# Fitting a minibinder to a DSBA-like thioredoxin domain

An exposed strand edge needs hydrogen-bond partners, while oily patches need cover from water. A binder had to supply both at this site on a DSBA-like thioredoxin domain-containing protein from leotiomyceta, where a strand lay beside aromatic, aliphatic and charged side chains.

Target sequence: MAPYESLISFTLDFTCPWTYLGKKRLEKALSQYQQQHPPSPDSTVVFTLTFLPYQLQPAFPADEERDRRSWLSELHHGGSEEATAAFAEKMAALGAEDGIAFKSLSDGVVANTLEAHRVLHCLQEPKSARGEGAVEPSKFVDSVYASYFENGCSPSSR

Starting 77-residue minibinder: NKLRKKTRKIFKKILASPEPKVPPPDADSDSDEEEMDPLLSFIRVEPKDPDDPEAVKAAQEALFEIFVLMTASLVNQ

Modelled complex:
């Protein structure tokens, strides 16, 4: 009489604002779903959330930091500062709906995200989850998102 | 209603696309009306027993309801 077990995989990069928004919404939706379908002998699904790595720029040099404005303008908005500003405005509005203050989309630094993904992978291993001072994977993801999008920090620094 | 129908359309597309898609920062804002929502394209589900058709059905139906909740952008409190 056990409910079905399912794994939700959430594929992210720490420099992608869409995945930050998506994470906030997914967590709210999971909480709402569970309230509407409380665990019981008749409950049909139990979810486990896992995070999968993705790098928007896998070839980003490991020891390089770039200015975000240059990075966004050159690599994602065709060199247009107007398009970069419009994107930042749009994301600020979407973030406000979900309690995210996108203060540093185009200001601050960007860097290779591989090491942050390696930490997240280790935090999701059963052995590392038992380590002293281990942080929950979801809290680690939130802390890097906040550091990057709200405080302008490199994704490798925190 | 209209929200659920739109969400079903997106959900069917996601089920047909096994590779998750992480949108770049410059993702086309027009895509939210067509096939793939940039807030949903990186989320997948896998039942523990993928050879059990009832487990697959249950996982997919539950994920669909979660997607409906996610696309209700002004979620009632």
């Amino acid at each position: 009489m056990a409910p079905y077990e399912s794994l939700i995989s959430f594929t992210l990069d720490f420099t992608c604002p869409w995945t930050y928004l998506g994470k906030k919404r997914l967590e709210k939706a999971l909480s709402q779903y569970q309230q509407q379908h409380p665990p019981s002998p008749d409950s049909t699904v139990v979810f486990t959330l896992t995070f999968l790595p993705y790098q928007l720029q896998p070839a980003f040099p490991a020891d390089e930091e770039r200015d975000r404005r240059s990075w966004l303008s050159e690599l994602h908005h065709g060199g247009s500062e107007e398009a970069t500003a419009a994107f930042a405005e749009k994301m600020a509005a979407l973030g406000a709906e979900d309690g995210i203050a996108f203060k540093s989309l185009s200001d601050g630094v960007v860097a290779n995200t591989l090491e942050a993904h390696r930490v997240l992978h280790c935090l999701q291993e059963p052995k590392s989850a038992r380590g002293e001072g281990a942080v929950e994977p979801s809290k680690f993801v939130d802390s890097v998102y906040a550091s990057y999008f709200e405080n302008g920090c490199s994704p490798s620094s925190r | 209603n209209k929200l659920r129908k739109k969400t079903r359309k997106i959900f069917k597309k996601i089920l047909a696309s096994p590779e998750p898609k992480v949108p770049p920062p410059d993702a086309d804002s027009d895509s939210d009306e067509e096939e793939m929502d940039p807030l949903l394209s990186f989320i997948r589900v896998e039942p523990k027993d993928p050879d059990d058709p009832e487990a697959v059905k249950a996982a997919q139906e539950a994920l669909f309801e979660i997607f409906v909740l996610m696309t209700a952008s002004l979620v009632n409190q």

All structures and binding effects described here were computed, not measured. Each trial changed the current lead, initially the starting design.

## The long loop and helix 3

Trial 1 made V22I/I66K. Binder V22 had rested on target T11, C16 and Y54, and binder I66 on target L30, Y33 and F47. With these swaps, the binder was predicted to be far weaker. No reliable pose emerged, possibly because lysine brought a charge into a hydrophobic patch.

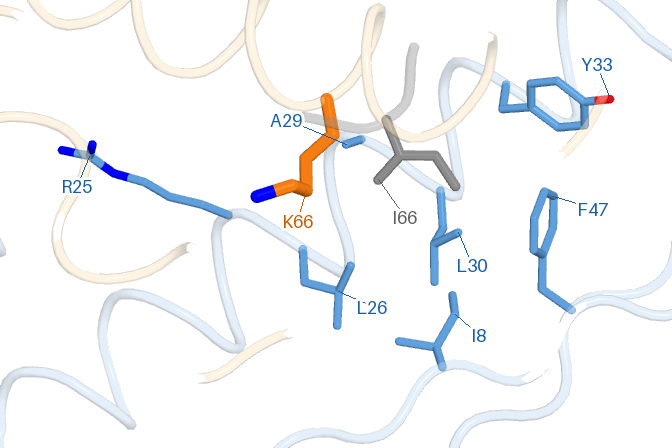
I66K near target L30, Y33 and F47, with the old side chain gray, the new one orange and target residues blue. In every panel, a dashed line is a polar contact in that particular model; the description keeps to bonds found in a majority of the models.

Trial 2 introduced D28V/L63F/S73D. Binder D28 had no lasting contact, while L63 grazed target F47 and S73 grazed target R25 and E97. Under these changes, predicted affinity moved downward. The phenylalanine reached target I8, but the other new residues found no stable partners, and the loop's lost contacts with target H76, F87 and K90 may have mattered more.

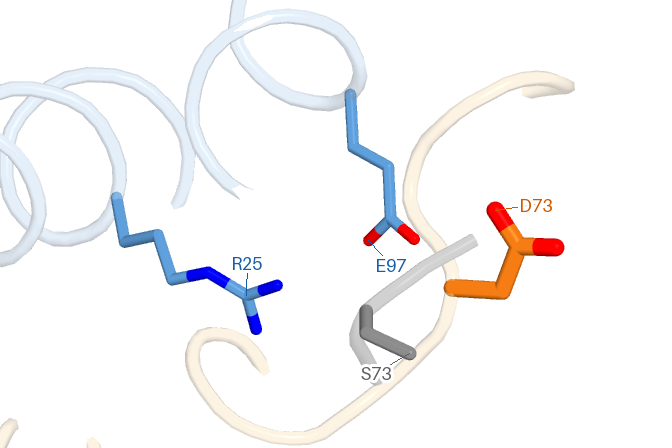
S73D beside target R25 and E97.

Trial 3 combined V22T, at the valine against target T11, C16 and Y54, with L39E, at a leucine covering target W18, L21 and R25. The modelled complex bound far less tightly than the current lead. Threonine kept only target Y54, and glutamate met target G22 and paired with R25. That salt bridge probably could not repay the lost hydrophobic cover.

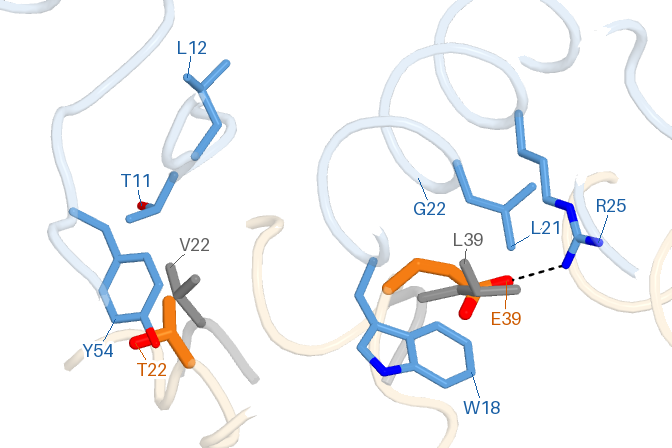
L39E and V22T among target T11, W18, L21, R25 and Y54.

Trial 4 tested V22I/E46A/A55K. Besides the same valine, it replaced binder E46, backbone-bonded to target L7, and A55, which touched target Y4. This binder underperformed the current lead in predicted binding. Those L7 and Y4 contacts survived, but isoleucine missed target C16, and a backbone bond to target E5 disappeared. Since V22I allowed a pose here, I66K seemed the likelier disruptor in trial 1.

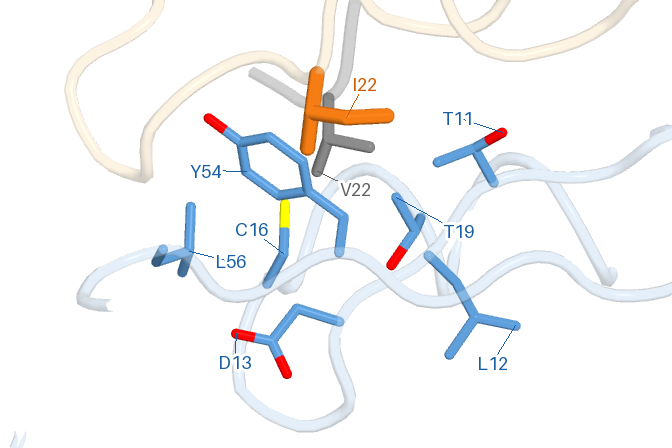
V22I near target T11, C16 and Y54.

Trial 5 made P25A/E54I/A58S. Binder P25 had nestled among target P17, L56, W71, L72, H76 and F87, while E54 brushed target Y4 and A58 lay against it. The swaps gave a weaker predicted binder. Isoleucine and serine both contacted Y4, but the new alanine kept only target W71. Lost packing may have contributed, although P25A was not tested alone.

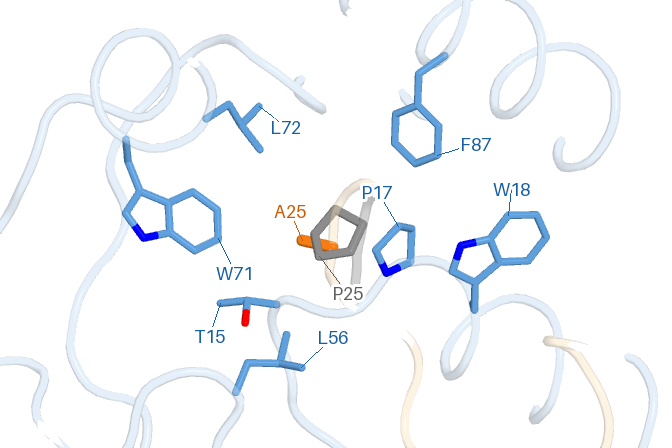
P25A among target P17, L56, W71, L72 and F87.

Trial 6 paired L69R with S73D. Binder L69 had lain on target A29, Q32 and Y33, and S73 had skimmed target R25 and E97. Predicted affinity hardly moved, and the starting design remained the lead. Arginine retained target A29 and Y33 and hydrogen-bonded to Q36, while aspartate paired with target K28. Arginine's long hydrocarbon stem could plausibly stand in for leucine.

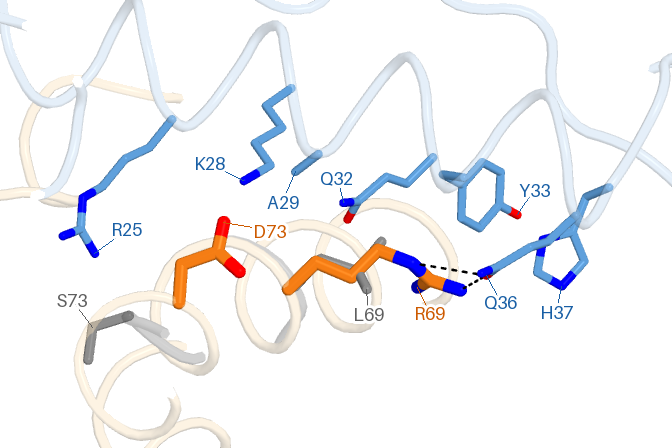
L69R and S73D near target K28, A29, Y33 and Q36.

## The approach to the strand and the flanking helices

Trial 7 introduced P38I/F42L/K48A. Binder P38 had touched target W18. F42 had contacted target F10, T11, W18, T19 and G22, with a backbone bond to T11, and K48 had made salt-bridge and backbone bonds with target E5. The complex was predicted to bind more tightly, and this variant became the current lead. Isoleucine kept W18, leucine kept F10, T11 and T19, and alanine touched target Y4 and E5 and bonded through its backbone to S6. The long loop gained backbone bonds to target W18 and H76, so a smaller residue at 42 may have helped it settle.

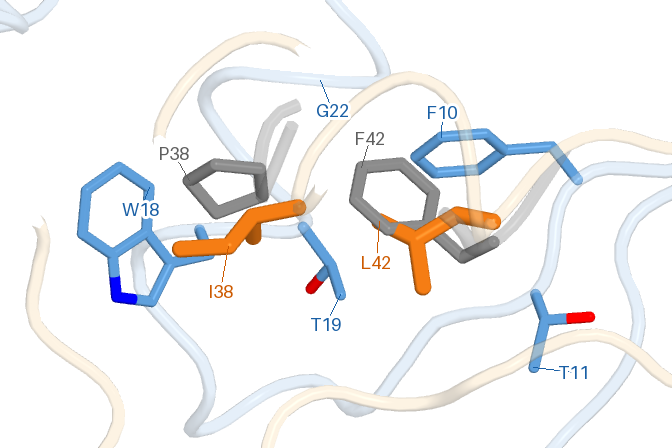
F42L and P38I beside target F10, T11, W18 and T19.

Trial 8 tested R44D/A58W/L69P. Binder R44 had paired its backbone with target S9, A58 had touched target Y4, and L69 had covered target A29 and Y33. This binder fell far below the current lead in predicted affinity. The S9 bond persisted and tryptophan added target S43 and V45, but proline held only A29. Lacking a backbone NH, proline may have distorted helix 3.

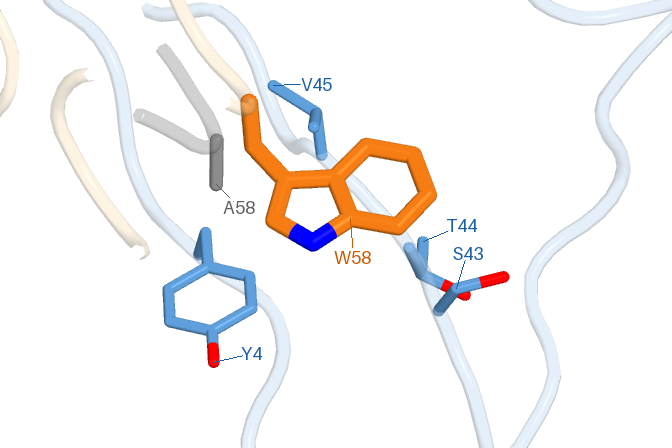
A58W near target Y4, S43 and V45.

Trial 9 made S29Q/I38F/M70F. Binder S29 and I38 had touched target W18, the serine also backbone-bonding to target K90, and M70 had lain on target R25 and L26. The binder ended up weaker in the prediction. The phenylalanines preserved their predecessors' contacts, with F70 adding target G22, but glutamine had no lasting partner. The loop also lost its backbone bonds to target W18 and H76, a plausible cost.

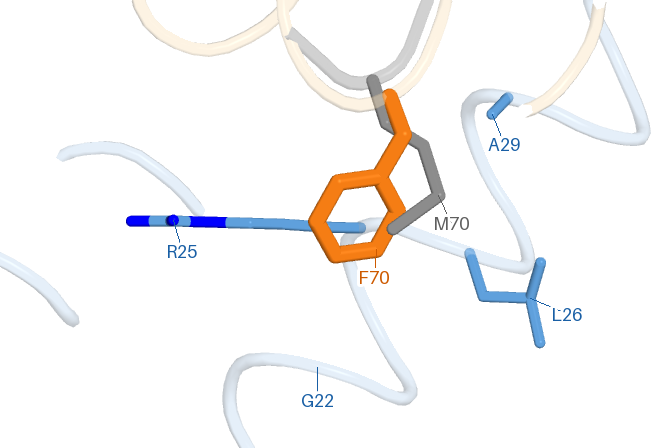
M70F against target G22, R25 and L26.

Trial 10 introduced L42W/E54I/Q77N. Binder L42 had met target F10, T11 and T19, E54 target Y4, and Q77 target E97. Computed affinity declined. Tryptophan added target G22 and isoleucine kept Y4, while asparagine let go of E97. Either that loss or crowding at position 42 could have been responsible.

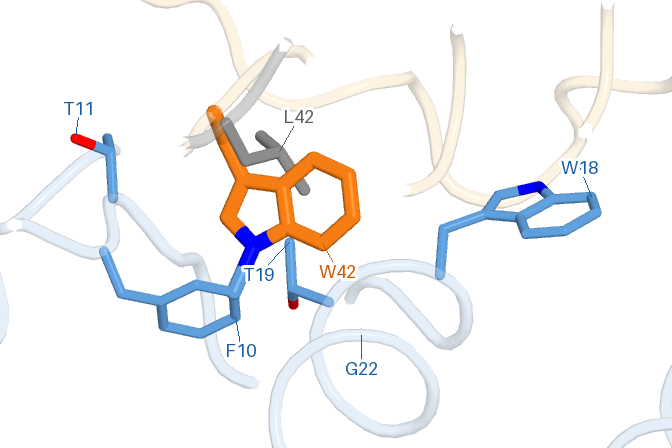
L42W near target F10, T11, T19 and G22.

Trial 11 combined D26G, at an aspartate touching target H76, with L42P, at the leucine on target F10, T11 and T19. The modelled complex bound more tightly, making this the current lead. Glycine formed a backbone bond to target H77. Proline kept F10 and the T11 backbone bond, and binder V22 regained target T11 and C16. Glycine's flexibility and proline's rigidity may each have suited their stretch of loop.

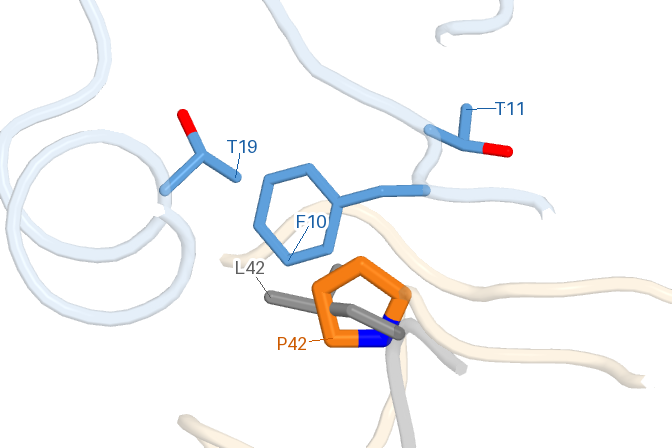
L42P beside target F10, T11 and T19.

## The paired strand and its neighbours

Trial 12 tested R44A/E65Q. Binder R44 had been backbone-bonded to target S9, and E65 had leaned on target Y33. This binder underperformed the current lead in modelled binding. Both contacts remained, leaving no direct explanation, although binder V22 slipped from target L12 and L56.

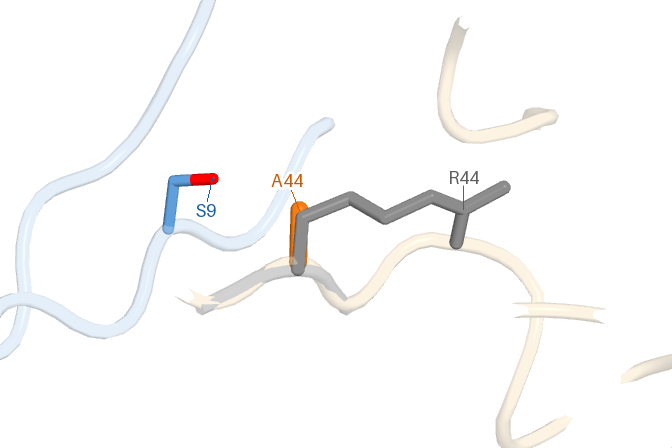
R44A opposite target S9.

Trial 13 made V45T/E54N/I66A. Binder V45 had grazed target L7, I8 and F47, E54 had grazed target Y4, and I66 had covered target L30, Y33 and F47. The variant was predicted to bind much like the current lead and was not kept. Threonine hydrogen-bonded to the target L7 backbone, asparagine still brushed Y4, and alanine only skimmed target A29 and L30. The new bond may have offset the lost packing.

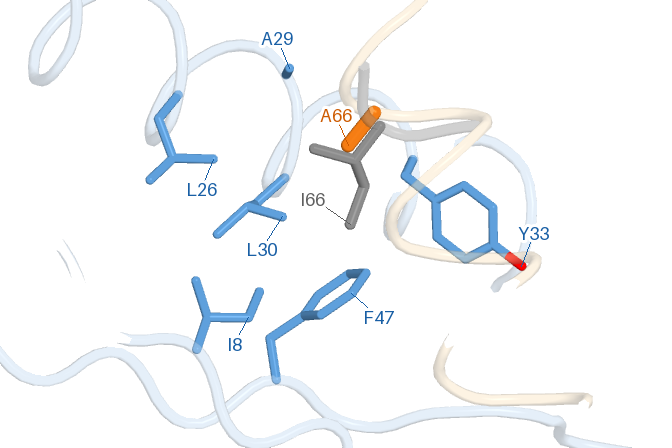
I66A near target A29, L30, Y33 and F47.

Trial 14 introduced A48V/E54K/L63H. Binder A48 had contacted target Y4, E5 and S6, E54 had brushed Y4, and L63 had rested on target I8. Predicted affinity moved downward. Valine lay along target E5, S6 and L7, and lysine met Y4, but histidine left I8. Losing that nonpolar contact was one possible cause.

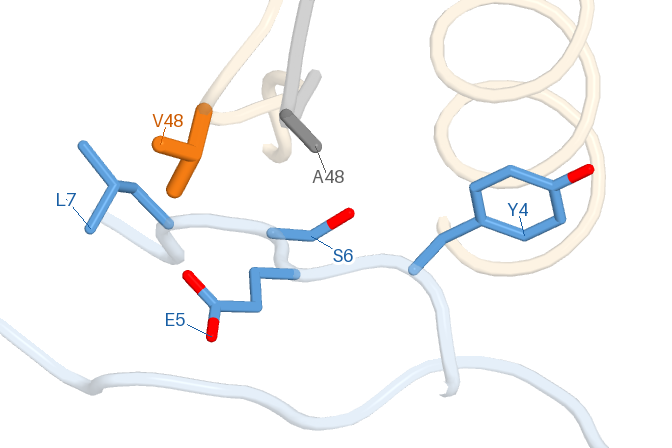
A48V along target Y4, E5, S6 and L7.

## The loop and helix contacts around the strand

Trial 15 tested P25A/I38R/S73D. Binder P25 had by then rested on target L56, W71 and H76, I38 on target W18, and S73 lightly on target R25 and E97. The complex was predicted to be tighter, and the variant became the current lead. Alanine kept W71, arginine kept W18, and aspartate formed a salt bridge with R25. That bridge may have helped, despite like charges near target K90 and E97. P25A and S73D had each appeared in unsuccessful trials, so their value probably depended on the surrounding sequence.

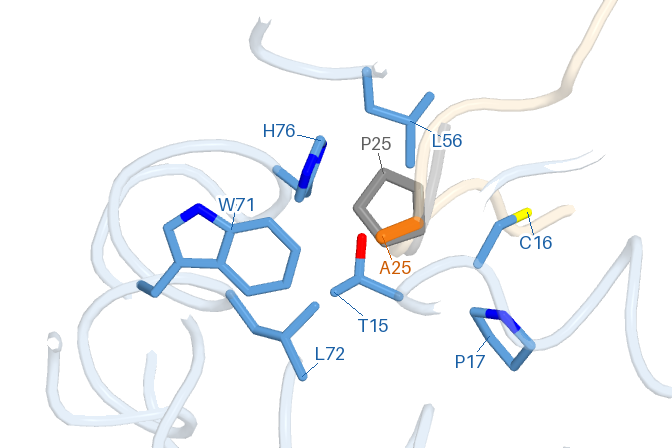
P25A near target L56, W71 and H76.

Trial 16 made G26Q/R44K/A62I. Binder G26 and R44 had made backbone bonds to target H77 and S9, respectively, and A62 had sat against target Y33, V45 and F47. This binder trailed the current lead in predicted affinity. Lysine and isoleucine preserved the old contacts. Glutamine touched target H76 and H77 but bonded to W18, and binder D28 lost target F87 and K90, suggesting an unfavorable loop rearrangement.

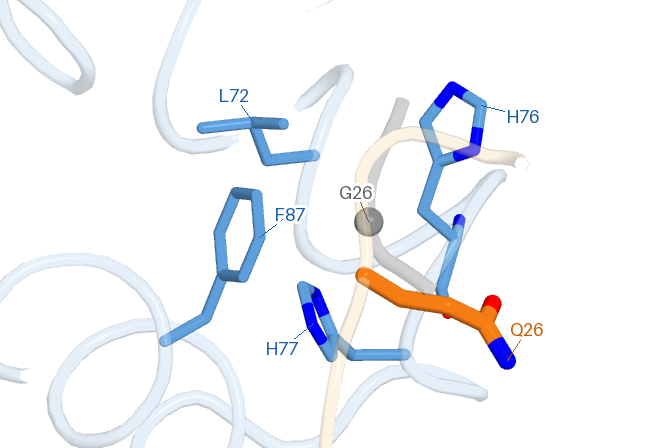
G26Q near target H76, H77 and F87.

Trial 17 paired P42W, at the proline on target F10 and T11, with A62L, at the alanine against target Y33, V45 and F47. The swaps left a far weaker predicted binder. Both residues kept those partners and tryptophan added target T19, but binder A48 came away from target E5. The extra bulk may have pried the end of the strand loose.

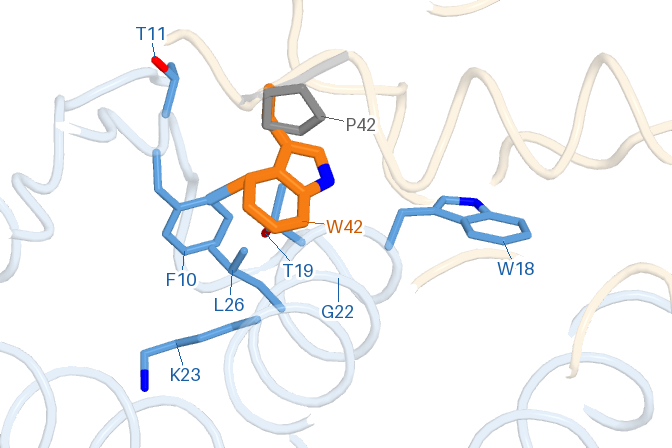
P42W among target F10, T11, T19 and G22.

## What this target wants from a binder

The best design came from trial 15 and was predicted to bind far better than the start, with a confidently modelled interface. It differed by P25A/D26G/P38R/F42P/K48A/S73D, none tested alone.

Final sequence: NKLRKKTRKIFKKILASPEPKVPPAGADSDSDEEEMDRLLSPIRVEPADPDDPEAVKAAQEALFEIFVLMTADLVNQ

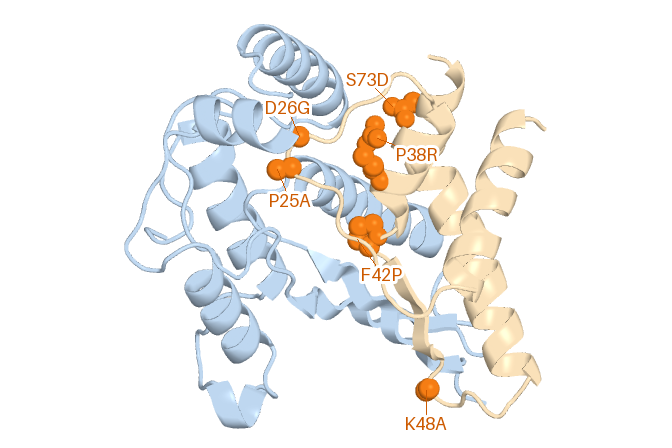
The final complex, with the target pale blue, the binder pale orange and side chains that differ from the start as orange spheres.

The predictions favored backbone pairing of binder positions 42, 44, 46 and 48 with target T11, S9, L7 and E5, with compact proline at 42, arginine retained at 44 and alanine at 48. In the long loop, they favored valine at 22 against target C16 and Y54, and glycine at 26 beside target H77.

They also favored nonpolar cover from binder L39, L63, I66 and M70 over target L21, I8, F47 and L26, with small alanine at 62. Acidic binder residues at 28, 35 and 73 complemented target K90 and R25. Position 69 tolerated arginine, and 66 tolerated alanine, in the combinations tried.

The predictions argued against charge at binder positions 39 or 66, tryptophan at 42, larger side chains at 62 and proline within helix 3, although each of these was tested only alongside other changes.